# Tuning a minibinder against an ABC transporter related protein

The target, an ABC transporter related protein from Solidesulfovibrio: MDAKETVLDVAGLACSLGDRTVLGGVDLALSQGDFAFLTGPSGSGKTTLLRLLHGSLPWQEGRGMIAGHDLSVVTPAGLYKLRRDVSMVFQDFRILPDRTVYDNVALPLVVRGMERTRLRRRVDSALLALELADDAGRLCAELPGGGQQRVAIARAVVAGPKIMLADEPTGNLDAALSAKVLSILRQFALHGTAVLMATHDRELMAGAPDALVFTLPGGEGEA

The starting binder, 82 residues long: MTEYEKKQRRKLKARFFGLLEILYYEVVLGTYSEEEIIETLKKLAKTIRAMIKFEKNPENFDFDKEFANDPDDFSDQDKYLD

Computed backbone of the complex, before any changes:
């Protein structure tokens, strides 16, 4: 592609929770297929930033466009349209542990009413990409290490979002599993899905030296 | 079934699945308050009653009249249906 579409464009983003300033004027931008880390000290506002971009937290100050949606004017009633284009892997994954891998990954397509043959093809493709095909019939609660993370990612990509926001998706994984998850996310970026991955793991980031890096400043203002 | 009736049924289907998708974000992803979830459930119940009304008398059902006071637009749901 000769020209890449802008998928994320944020200027002057500021946010307070209660009386505490959490984000004090953030600027960041991503194009189609970009892979970026969002990093910073504990408490710097990484999760807050991702929630603002996903619409899980109400927008306060600044200009923000994500996947063609204007965050400053999106209403609660219109948020579902944003979330079709902007998927999120939450820090706690939010998978359904008493349902199968297949059912968890299929759920976004089921609720959209996708025809069964198309749905099966999309789900099978996502399961293959996340190395979950052999586990499709297993309950998510039974998955060994790293499996639940991969299910959350498969569910986040199955409908073909324009951008994926991932909040510490490797935080509970050893180095080898973390590298595998990073590799999978970078593959989606190579195929056109923008990815913004929040992490504080410097060794993991060193494994992707060509990635964009956005750094949030320290959170403590007073000592 | 006439083309008009097929279009009315498709509008009902699109609304039903659009509201299910919203409920998925509210409940599974945990992003909304209890009040918002209840409001979505009320809209689903109204949609189900309208679907029953359509099945009983499809030739006289008018989606736009039925939902005149509830202006949500689910027409883009069509790309997932059939």
């Amino acid at each position: 592609m000769d020209a890449k579409e802008t998928v994320l464009d944020v200027a002057g983003l500021a946010c307070s929770l209660g009386d505490r300033t959490v984000l004090g004027g953030v600027d960041l931008a991503l194009s189609q297929g970009d892979f970026a880390f969002l990093t910073g000290p504990s408490g710097s506002g990484k999760t807050t930033l991702l929630r603002l971009l996903h619409g899980s937290l109400p927008w306060q100050e600044g200009r923000g466009m994500i996947a063609g949606h204007d965050l400053s004017v999106v209403t609660p009633a219109g948020l579902y349209k944003l979330r079709r284009d902007v998927s999120m892997v939450f820090q706690d994954f939010r998978i359904l542990p008493d349902r199968t891998v297949y059912d968890n990954v299929a759920l976004p397509l089921v609720v959209r009413g996708m025809e069964r043959t198309r749905l099966r093809r999309r789900v099978d493709s996502a399961l293959l990409a996340l190395e979950l095909a052999d586990d499709a019939g297993r309950l998510c609660a039974e998955l060994p290490g790293g499996g639940q993370q991969r299910v959350a990612i498969a569910r986040a990509v199955v409908a073909g979002p324009k951008i994926m926001l991932a909040d510490e998706p490797t935080g509970n994984l050893d180095a080898a599993l973390s590298a595998k998850v990073l590799s999978i996310l970078r593959q989606f970026a190579l195929h056109g899905t923008a990815v913004l991955m929040a992490t504080h793991d410097r060794e993991l980031m060193a494994g992707a030296p060509d990635a964009l890096v956005f750094t949030l400043p320290g959170g403590e203002g007073e000592a | 079934m006439t083309e008009y009736e097929k279009k009315q049924r498709r509008k009902l289907k699109a609304r039903f699945f659009g509201l299910l998708e919203i409920l998925y974000y509210e409940v599974v992803l945990g992003t909304y308050s209890e009040e918002e979830i209840i409001e979505t459930l009320k809209k689903l119940a109204k949609t189900i009653r309208a679907m029953i009304k359509f099945e009983k008398n499809p030739e006289n059902f008018d989606f736009d009249k039925e939902f005149a006071n509830d202006p949500d637009d689910f027409s883009d749901q069509d790309k997932y249906l059939d």

The site is a mostly helical surface of the target, where Arg83, Arg84, Arg94 and Arg112 lie among Tyr80, Phe90, Leu107, Pro108 and Val111. The binder meets it with its first and fourth helices and nearby loops.

All structures and changes in binding here come from computation, not measurement. Every replacement is in the binder, and each mutant is built from the best design so far and compared with it.

## 1. Phenylalanine 17 to tyrosine

Phe17, in the first helix, rests against the target's Arg112 and Gly113. The change to tyrosine is predicted to be neutral for binding.

Tyr17 keeps those contacts and also reaches the target's Val111. The shared ring probably does the work, with little use for the added hydroxyl. Phe17 stays.

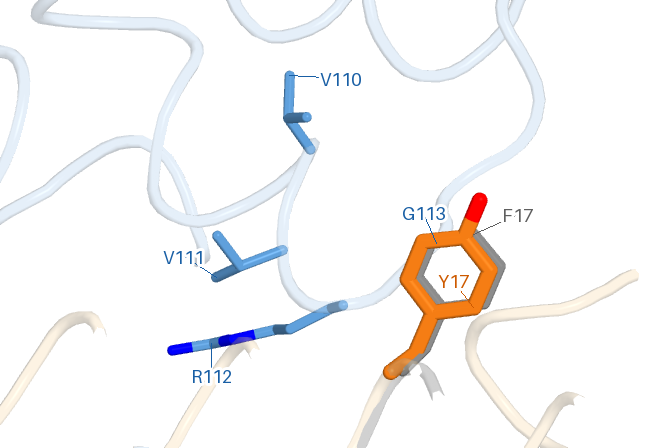
Phenylalanine 17 to tyrosine beside the target's Val111, Arg112 and Gly113, with the old side chain gray, the new one orange and target residues blue. In every panel, a dashed line is a polar contact in that particular model; the discussion ignores those that don't recur across predictions.

## 2. Isoleucine 22 to arginine

Ile22, also in the first helix, lies against the target's Tyr80. Introduce arginine and what you get is no real shift in predicted binding.

Arg22 gives up that packing and hydrogen bonds to the backbone of the target's Ala77. The exchange may be about even, and the starting design stands.

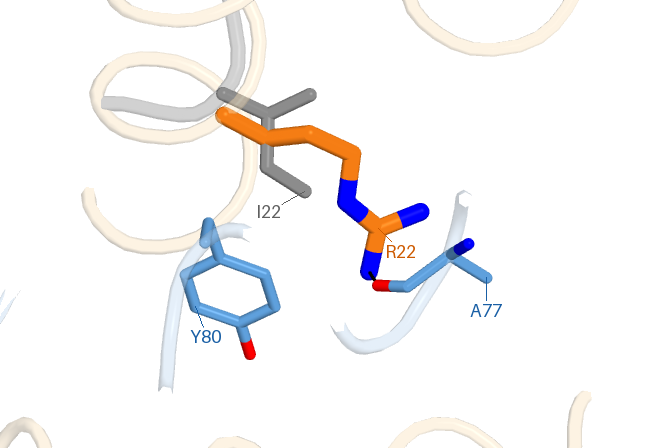
Isoleucine 22 to arginine, with the target's Ala77 and Tyr80.

## 3. Threonine 31 to aspartate

Thr31 sits in the loop after the first helix, touching and hydrogen bonding to the target's Arg83. In this model, aspartate appears to leave the binder better at binding the target.

Asp31 forms a salt bridge with the target's Arg94 instead. A negative charge likely suits this arginine-rich patch better than a neutral hydroxyl. This becomes the best design so far.

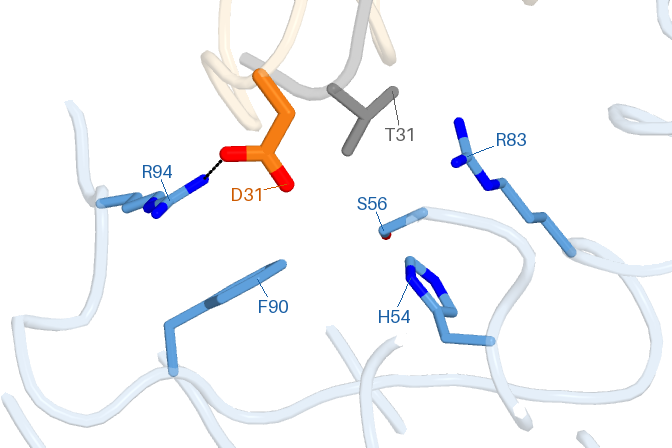
Threonine 31 to aspartate, with the target's Arg83, Phe90 and Arg94.

## 4. Leucine 29 to threonine and leucine 81 to phenylalanine

Leu29, in the same loop, touches the target's Phe90 and makes a backbone hydrogen bond to its Arg94. Leu81, in the fourth helix, rests on the target's Gly113. Here's my read on the pair: probably a large gain in predicted affinity.

Both new residues keep their predecessors' partners, so the contacts hardly explain the gain. A flat ring may cover a glycine surface better than leucine does, but this mutant cannot divide the credit. Both replacements carry forward.

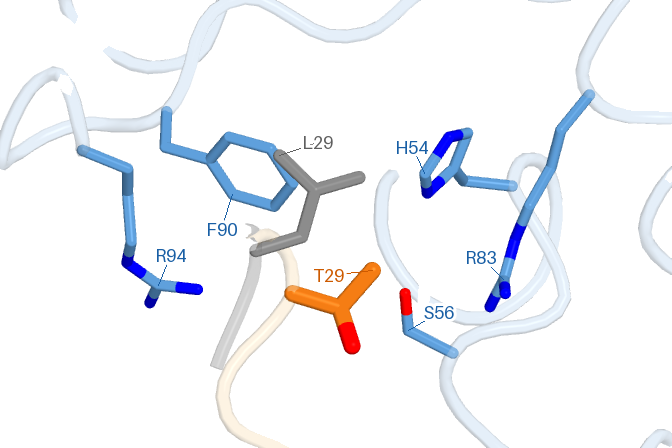
Leucine 29 to threonine, with the target's Arg83, Phe90 and Arg94.

## 5. Tyrosine 32 to glutamate

Tyr32, further along the loop, hydrogen bonds to the target's Arg83. The change to glutamate is predicted to help binding.

Glu32 turns that contact into a salt bridge. Next door, the binder's Asp31 pairs with the target's Arg94, and its Gly30 gains a backbone hydrogen bond to the same arginine. Charge pairing is the likely benefit, and Glu32 joins the best design so far.

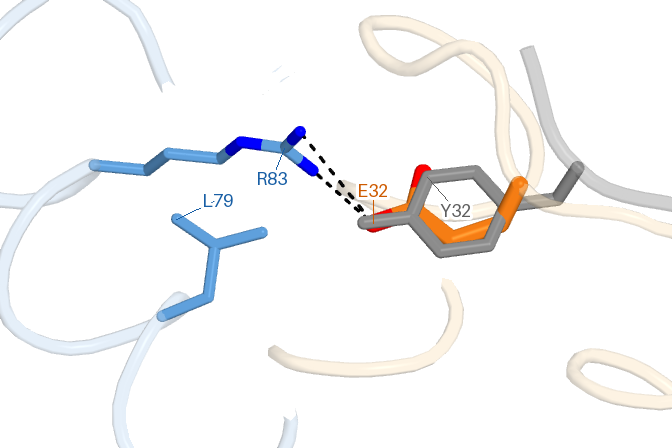
Tyrosine 32 to glutamate, with the target's Leu79 and Arg83.

## 6. Tyrosine 25 to arginine

Tyr25, in the first helix, lies against the target's Tyr80 and Arg83 and hydrogen bonds to its Arg112. Introduce arginine and what you get is a steep decline in predicted binding.

Arg25 retains the packing, but now puts a positive charge close to the target's Arg112. Repulsion is the likely cost, and Tyr25 stays.

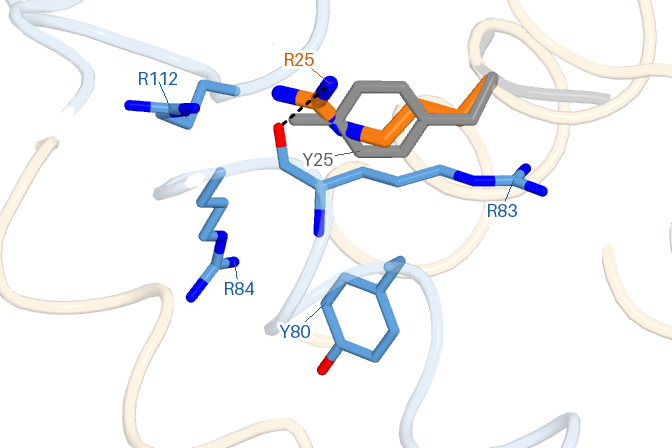
Tyrosine 25 to arginine, among the target's Tyr80, Arg83, Arg84 and Arg112.

## 7. Aspartate 72 to tyrosine

Asp72, in the loop before the fourth helix, only grazes the target's Ala77. In this model, tyrosine appears to leave the binder no better or worse at binding the target.

Tyr72 and the binder's neighboring Pro71 both settle against that alanine. Such a small patch at the rim may offer little to gain. The replacement is not kept.

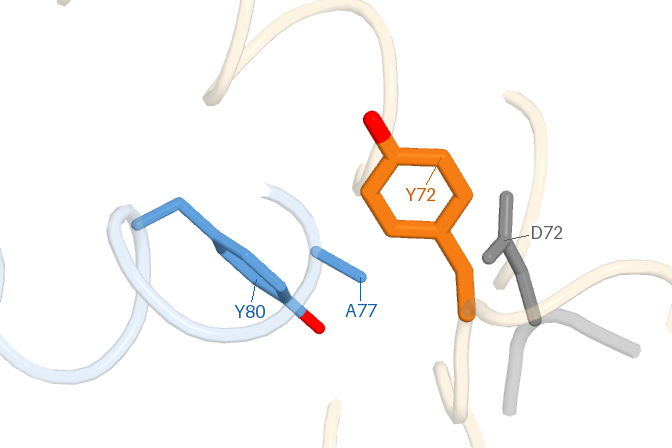
Aspartate 72 to tyrosine, with the target's Ala77 and Tyr80.

## 8. Tyrosine 80 to asparagine and aspartate 82 to phenylalanine

The binder's own Tyr80, in the fourth helix, nestles against the target's Arg84, Arg112 and Met114, while its backbone hydrogen bonds to the target's Glu115 and Arg118. Asp82 just brushes those last residues. Here's my read on the pair: probably a large loss in predicted affinity.

Asn80 and Phe82 make only glancing contact, and the binder's Asp76 loses its salt bridge to the target's Arg84. Losing the tyrosine ring is a plausible cause, though this mutant cannot separate the replacements. Neither is kept.

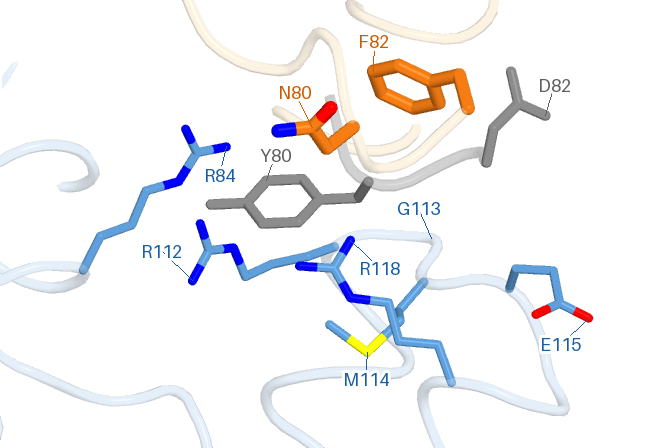
Tyrosine 80 to asparagine and aspartate 82 to phenylalanine, with the target's Arg84, Arg112, Met114, Glu115 and Arg118.

## 9. Phenylalanine 17 to tyrosine

This replacement returns on the updated binder, where Phe17 still rests on the target's Arg112 and Gly113. The change is predicted to be neutral for binding.

Tyr17 touches the same residues, again suggesting that either ring will do. Phe17 remains.

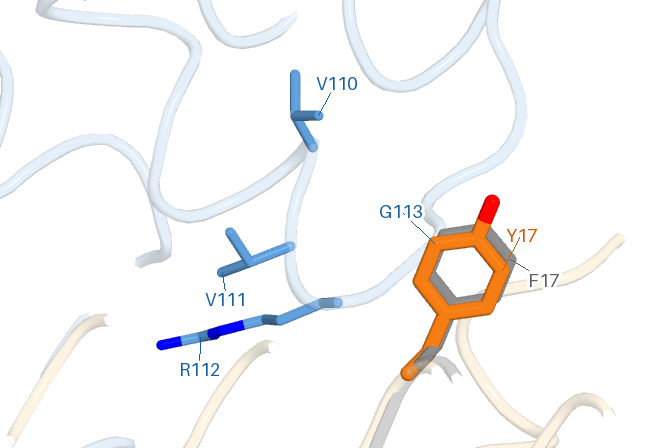
Phenylalanine 17 to tyrosine, with the target's Val111, Arg112 and Gly113.

## 10. Tyrosine 25 to glutamate and phenylalanine 74 to tyrosine

Tyr25 contacts the target's Tyr80, Arg83 and Arg112, while Phe74, in a loop, leans on that same target tyrosine. Introduce glutamate and tyrosine, respectively, and what you get is no clear shift in predicted binding.

Glu25 keeps the packing but loses the hydrogen bond to the target's Arg112, and Tyr74 makes only faint contact. Read alongside mutant 6, this suggests position 25 can spare its ring but dislikes positive charge, although the paired replacements could offset each other. Neither carries forward.

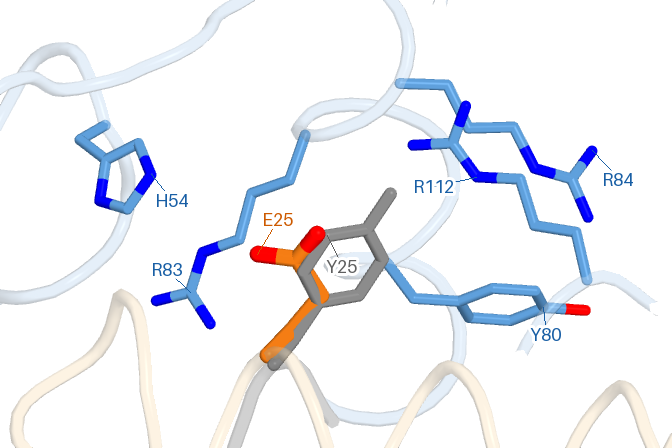
Tyrosine 25 to glutamate, with the target's Tyr80, Arg83, Arg84 and Arg112.

## 11. Aspartate 72 to valine and aspartate 73 to tryptophan

These loop aspartates sit at the rim, Asp72 skimming the target's Ala77 and Asp73 its Tyr80 and Lys81. In this model, valine and tryptophan together appear to leave the binder much worse at binding the target.

The mutant cannot be placed reliably on the target, so there are no new contacts to interpret. Swapping both charges for hydrophobic groups may disturb the loop or weaken attraction to this positive surface, but that is a guess. Both aspartates stay.

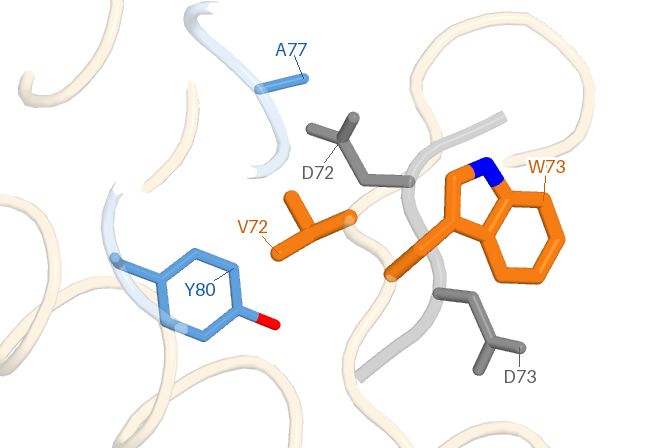
Aspartate 72 to valine and aspartate 73 to tryptophan, laid onto the earlier design's pose beside the target's Ala77 and Tyr80.

## 12. Glutamate 21 to aspartate

Glu21, in the first helix, touches the target's Val111 and forms salt bridges with its Arg84 and Arg112. Here's my read on aspartate: probably a large loss in predicted affinity.

Asp21 holds on to the target's Val111 and Arg112 but loses Arg84. The charge is unchanged, so the side chain, one carbon shorter, probably just cannot span the gap. Glu21 stays.

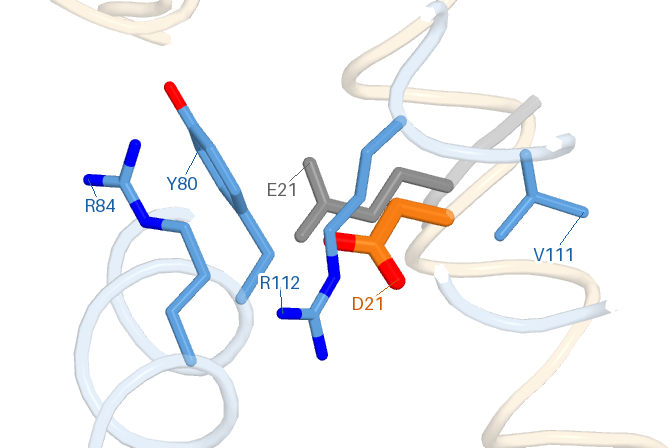
Glutamate 21 to aspartate, with the target's Arg84, Val111 and Arg112.

## 13. Glutamate 32 to tyrosine and glutamine 77 to tyrosine

Glu32 pairs with the target's Arg83. Gln77, in the fourth helix, hydrogen bonds to the target's Arg84 and to the backbone of its Arg112. The double change is predicted to hurt binding badly.

Tyr32 offers only a hydrogen bond, and the binder's Asp31 loses its salt bridge to the target's Arg94. Tyr77 adds packing but drops the bond to the target's backbone, while the binder's Glu21 no longer lies against the target's Arg84. Undoing mutant 5 likely explains part of the loss, and crowding by Tyr77 may add to it. Both are discarded.

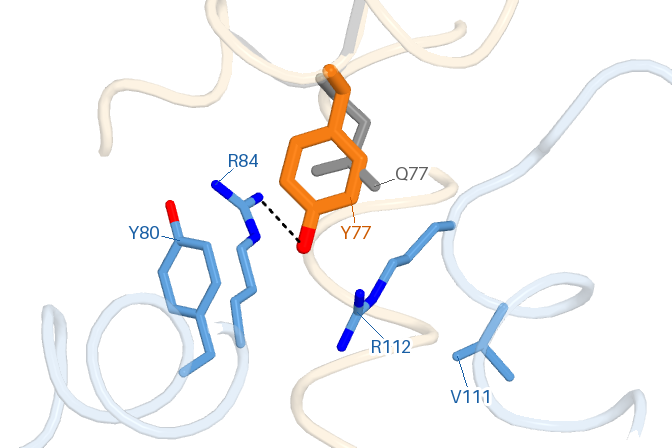
Glutamine 77 to tyrosine, with the target's Tyr80, Arg84 and Arg112.

## 14. Phenylalanine 81 to leucine

Phe81 rests on the target's Gly113, and this replacement reverses half of mutant 4. Introduce leucine and what you get is a sharp decline in predicted binding.

Leu81 still touches the glycine, but the binder's Tyr80 loses its backbone hydrogen bond to the target's Glu115. The ring may help seat this end of the helix, and probably supplied much of the gain in mutant 4. Phe81 stays.

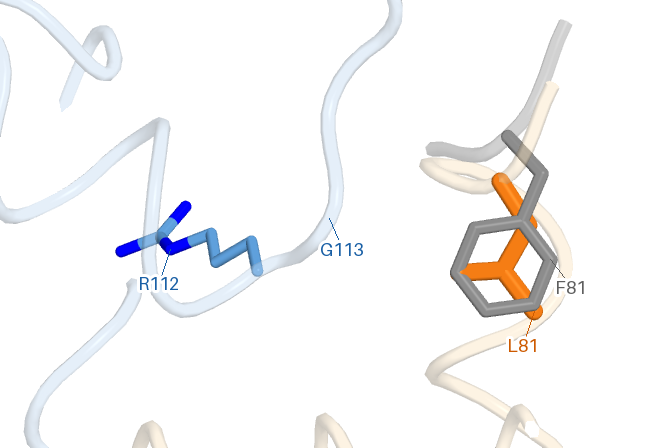
Phenylalanine 81 to leucine, with the target's Arg112 and Gly113.

## 15. Tyrosine 24 to glutamate

Tyr24, in the first helix, covers the target's Leu107, Pro108 and Val111. In this model, glutamate appears to leave the binder far worse at binding the target.

Glu24 loses the proline contact, and the binder's Tyr25 comes away from the target's Tyr80 and Arg112. A charge on this hydrophobic patch likely sheds water without finding a partner in return. Tyr24 stays.

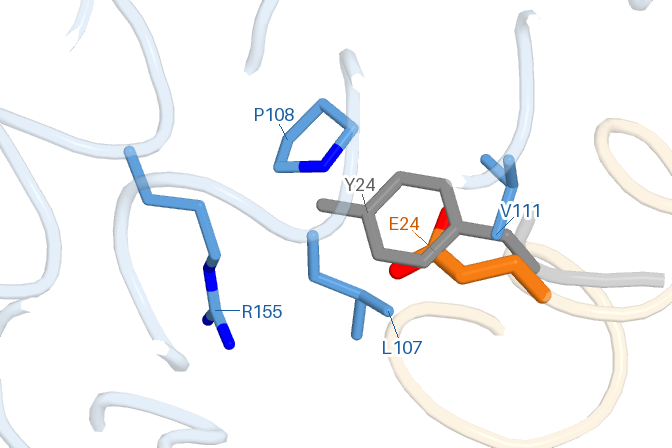
Tyrosine 24 to glutamate, with the target's Leu107, Pro108, Val111 and Arg155.

## 16. Tyrosine 80 to arginine

The binder's Tyr80 lies against the target's Arg84, Arg112 and Met114. Here's my read on arginine: probably a large loss in predicted affinity.

Arg80 loses that packing and sits near the like charge of the target's Arg112, while the binder's Phe81 leaves the target's Gly113. The missing ring and the repulsion may both contribute. The replacement is dropped.

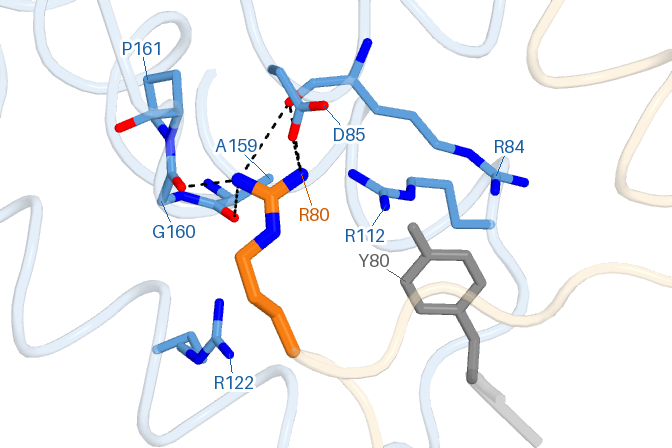
Tyrosine 80 to arginine, with the old binder laid onto the new pose near the target's Arg84, Asp85 and Arg112.

## 17. Tyrosine 80 to asparagine

This replacement from mutant 8 now comes alone, at the binder tyrosine that touches the target's Arg84, Arg112 and Met114. The change is predicted to hurt binding severely.

Asn80 finds no stable contact, and the binder's Gln77 and Lys79 lose hydrogen bonds to the target's Arg112 and Arg118, respectively. Asparagine is uncharged, so losing the ring seems sufficient, and could account for mutant 8 too. The tyrosine stays.

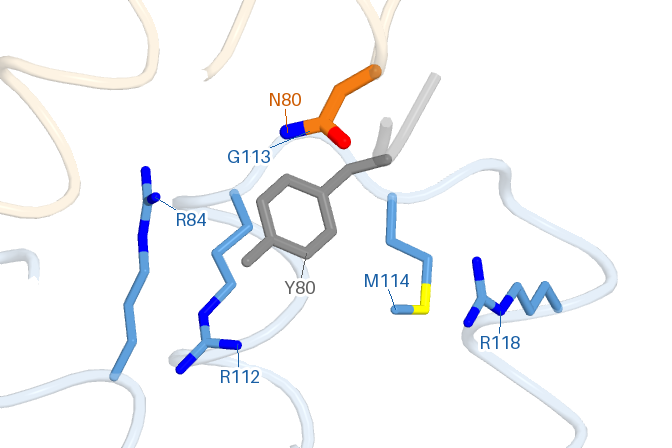
Tyrosine 80 to asparagine, with the target's Arg84, Arg112, Met114 and Arg118.

## What this target wants

The best design overall is mutant 5: MTEYEKKQRRKLKARFFGLLEILYYEVVTGDESEEEIIETLKKLAKTIRAMIKFEKNPENFDFDKEFANDPDDFSDQDKYFD

It carries leucine 29 to threonine, threonine 31 to aspartate, tyrosine 32 to glutamate and leucine 81 to phenylalanine. It is predicted to bind far better than the starting design, with a confidently modelled interface.

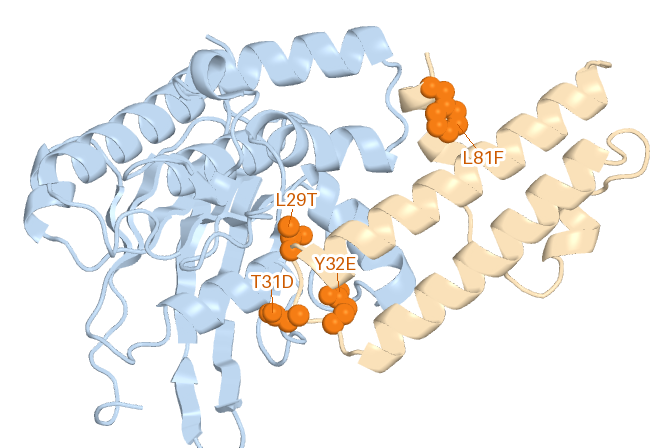
The final complex, with the target pale blue, the binder pale orange and side chains that differ from the start as orange spheres.

The predictions favor acidic side chains that can reach the target's arginines. The binder's Glu21 needs its full length to span Arg84 and Arg112 on the target. In the final model, the binder's Asp31 pairs with the target's Arg51 and Arg94, and its Glu32 with the target's Arg83.

They also favor aromatic rings at binder positions 24, 80 and 81: tyrosine over the target's Leu107, Pro108 and Val111, tyrosine against its Arg84, Arg112 and Met114, and phenylalanine on its Gly113. Binder positions 17, 22 and 72 tolerate the single replacements tried.

The models argue against positive charge at binder positions 25 and 80, negative charge at 24, a small polar residue at 80, and making 72 and 73 hydrophobic together. Gln77 is worth keeping too, though its replacement is never tested alone.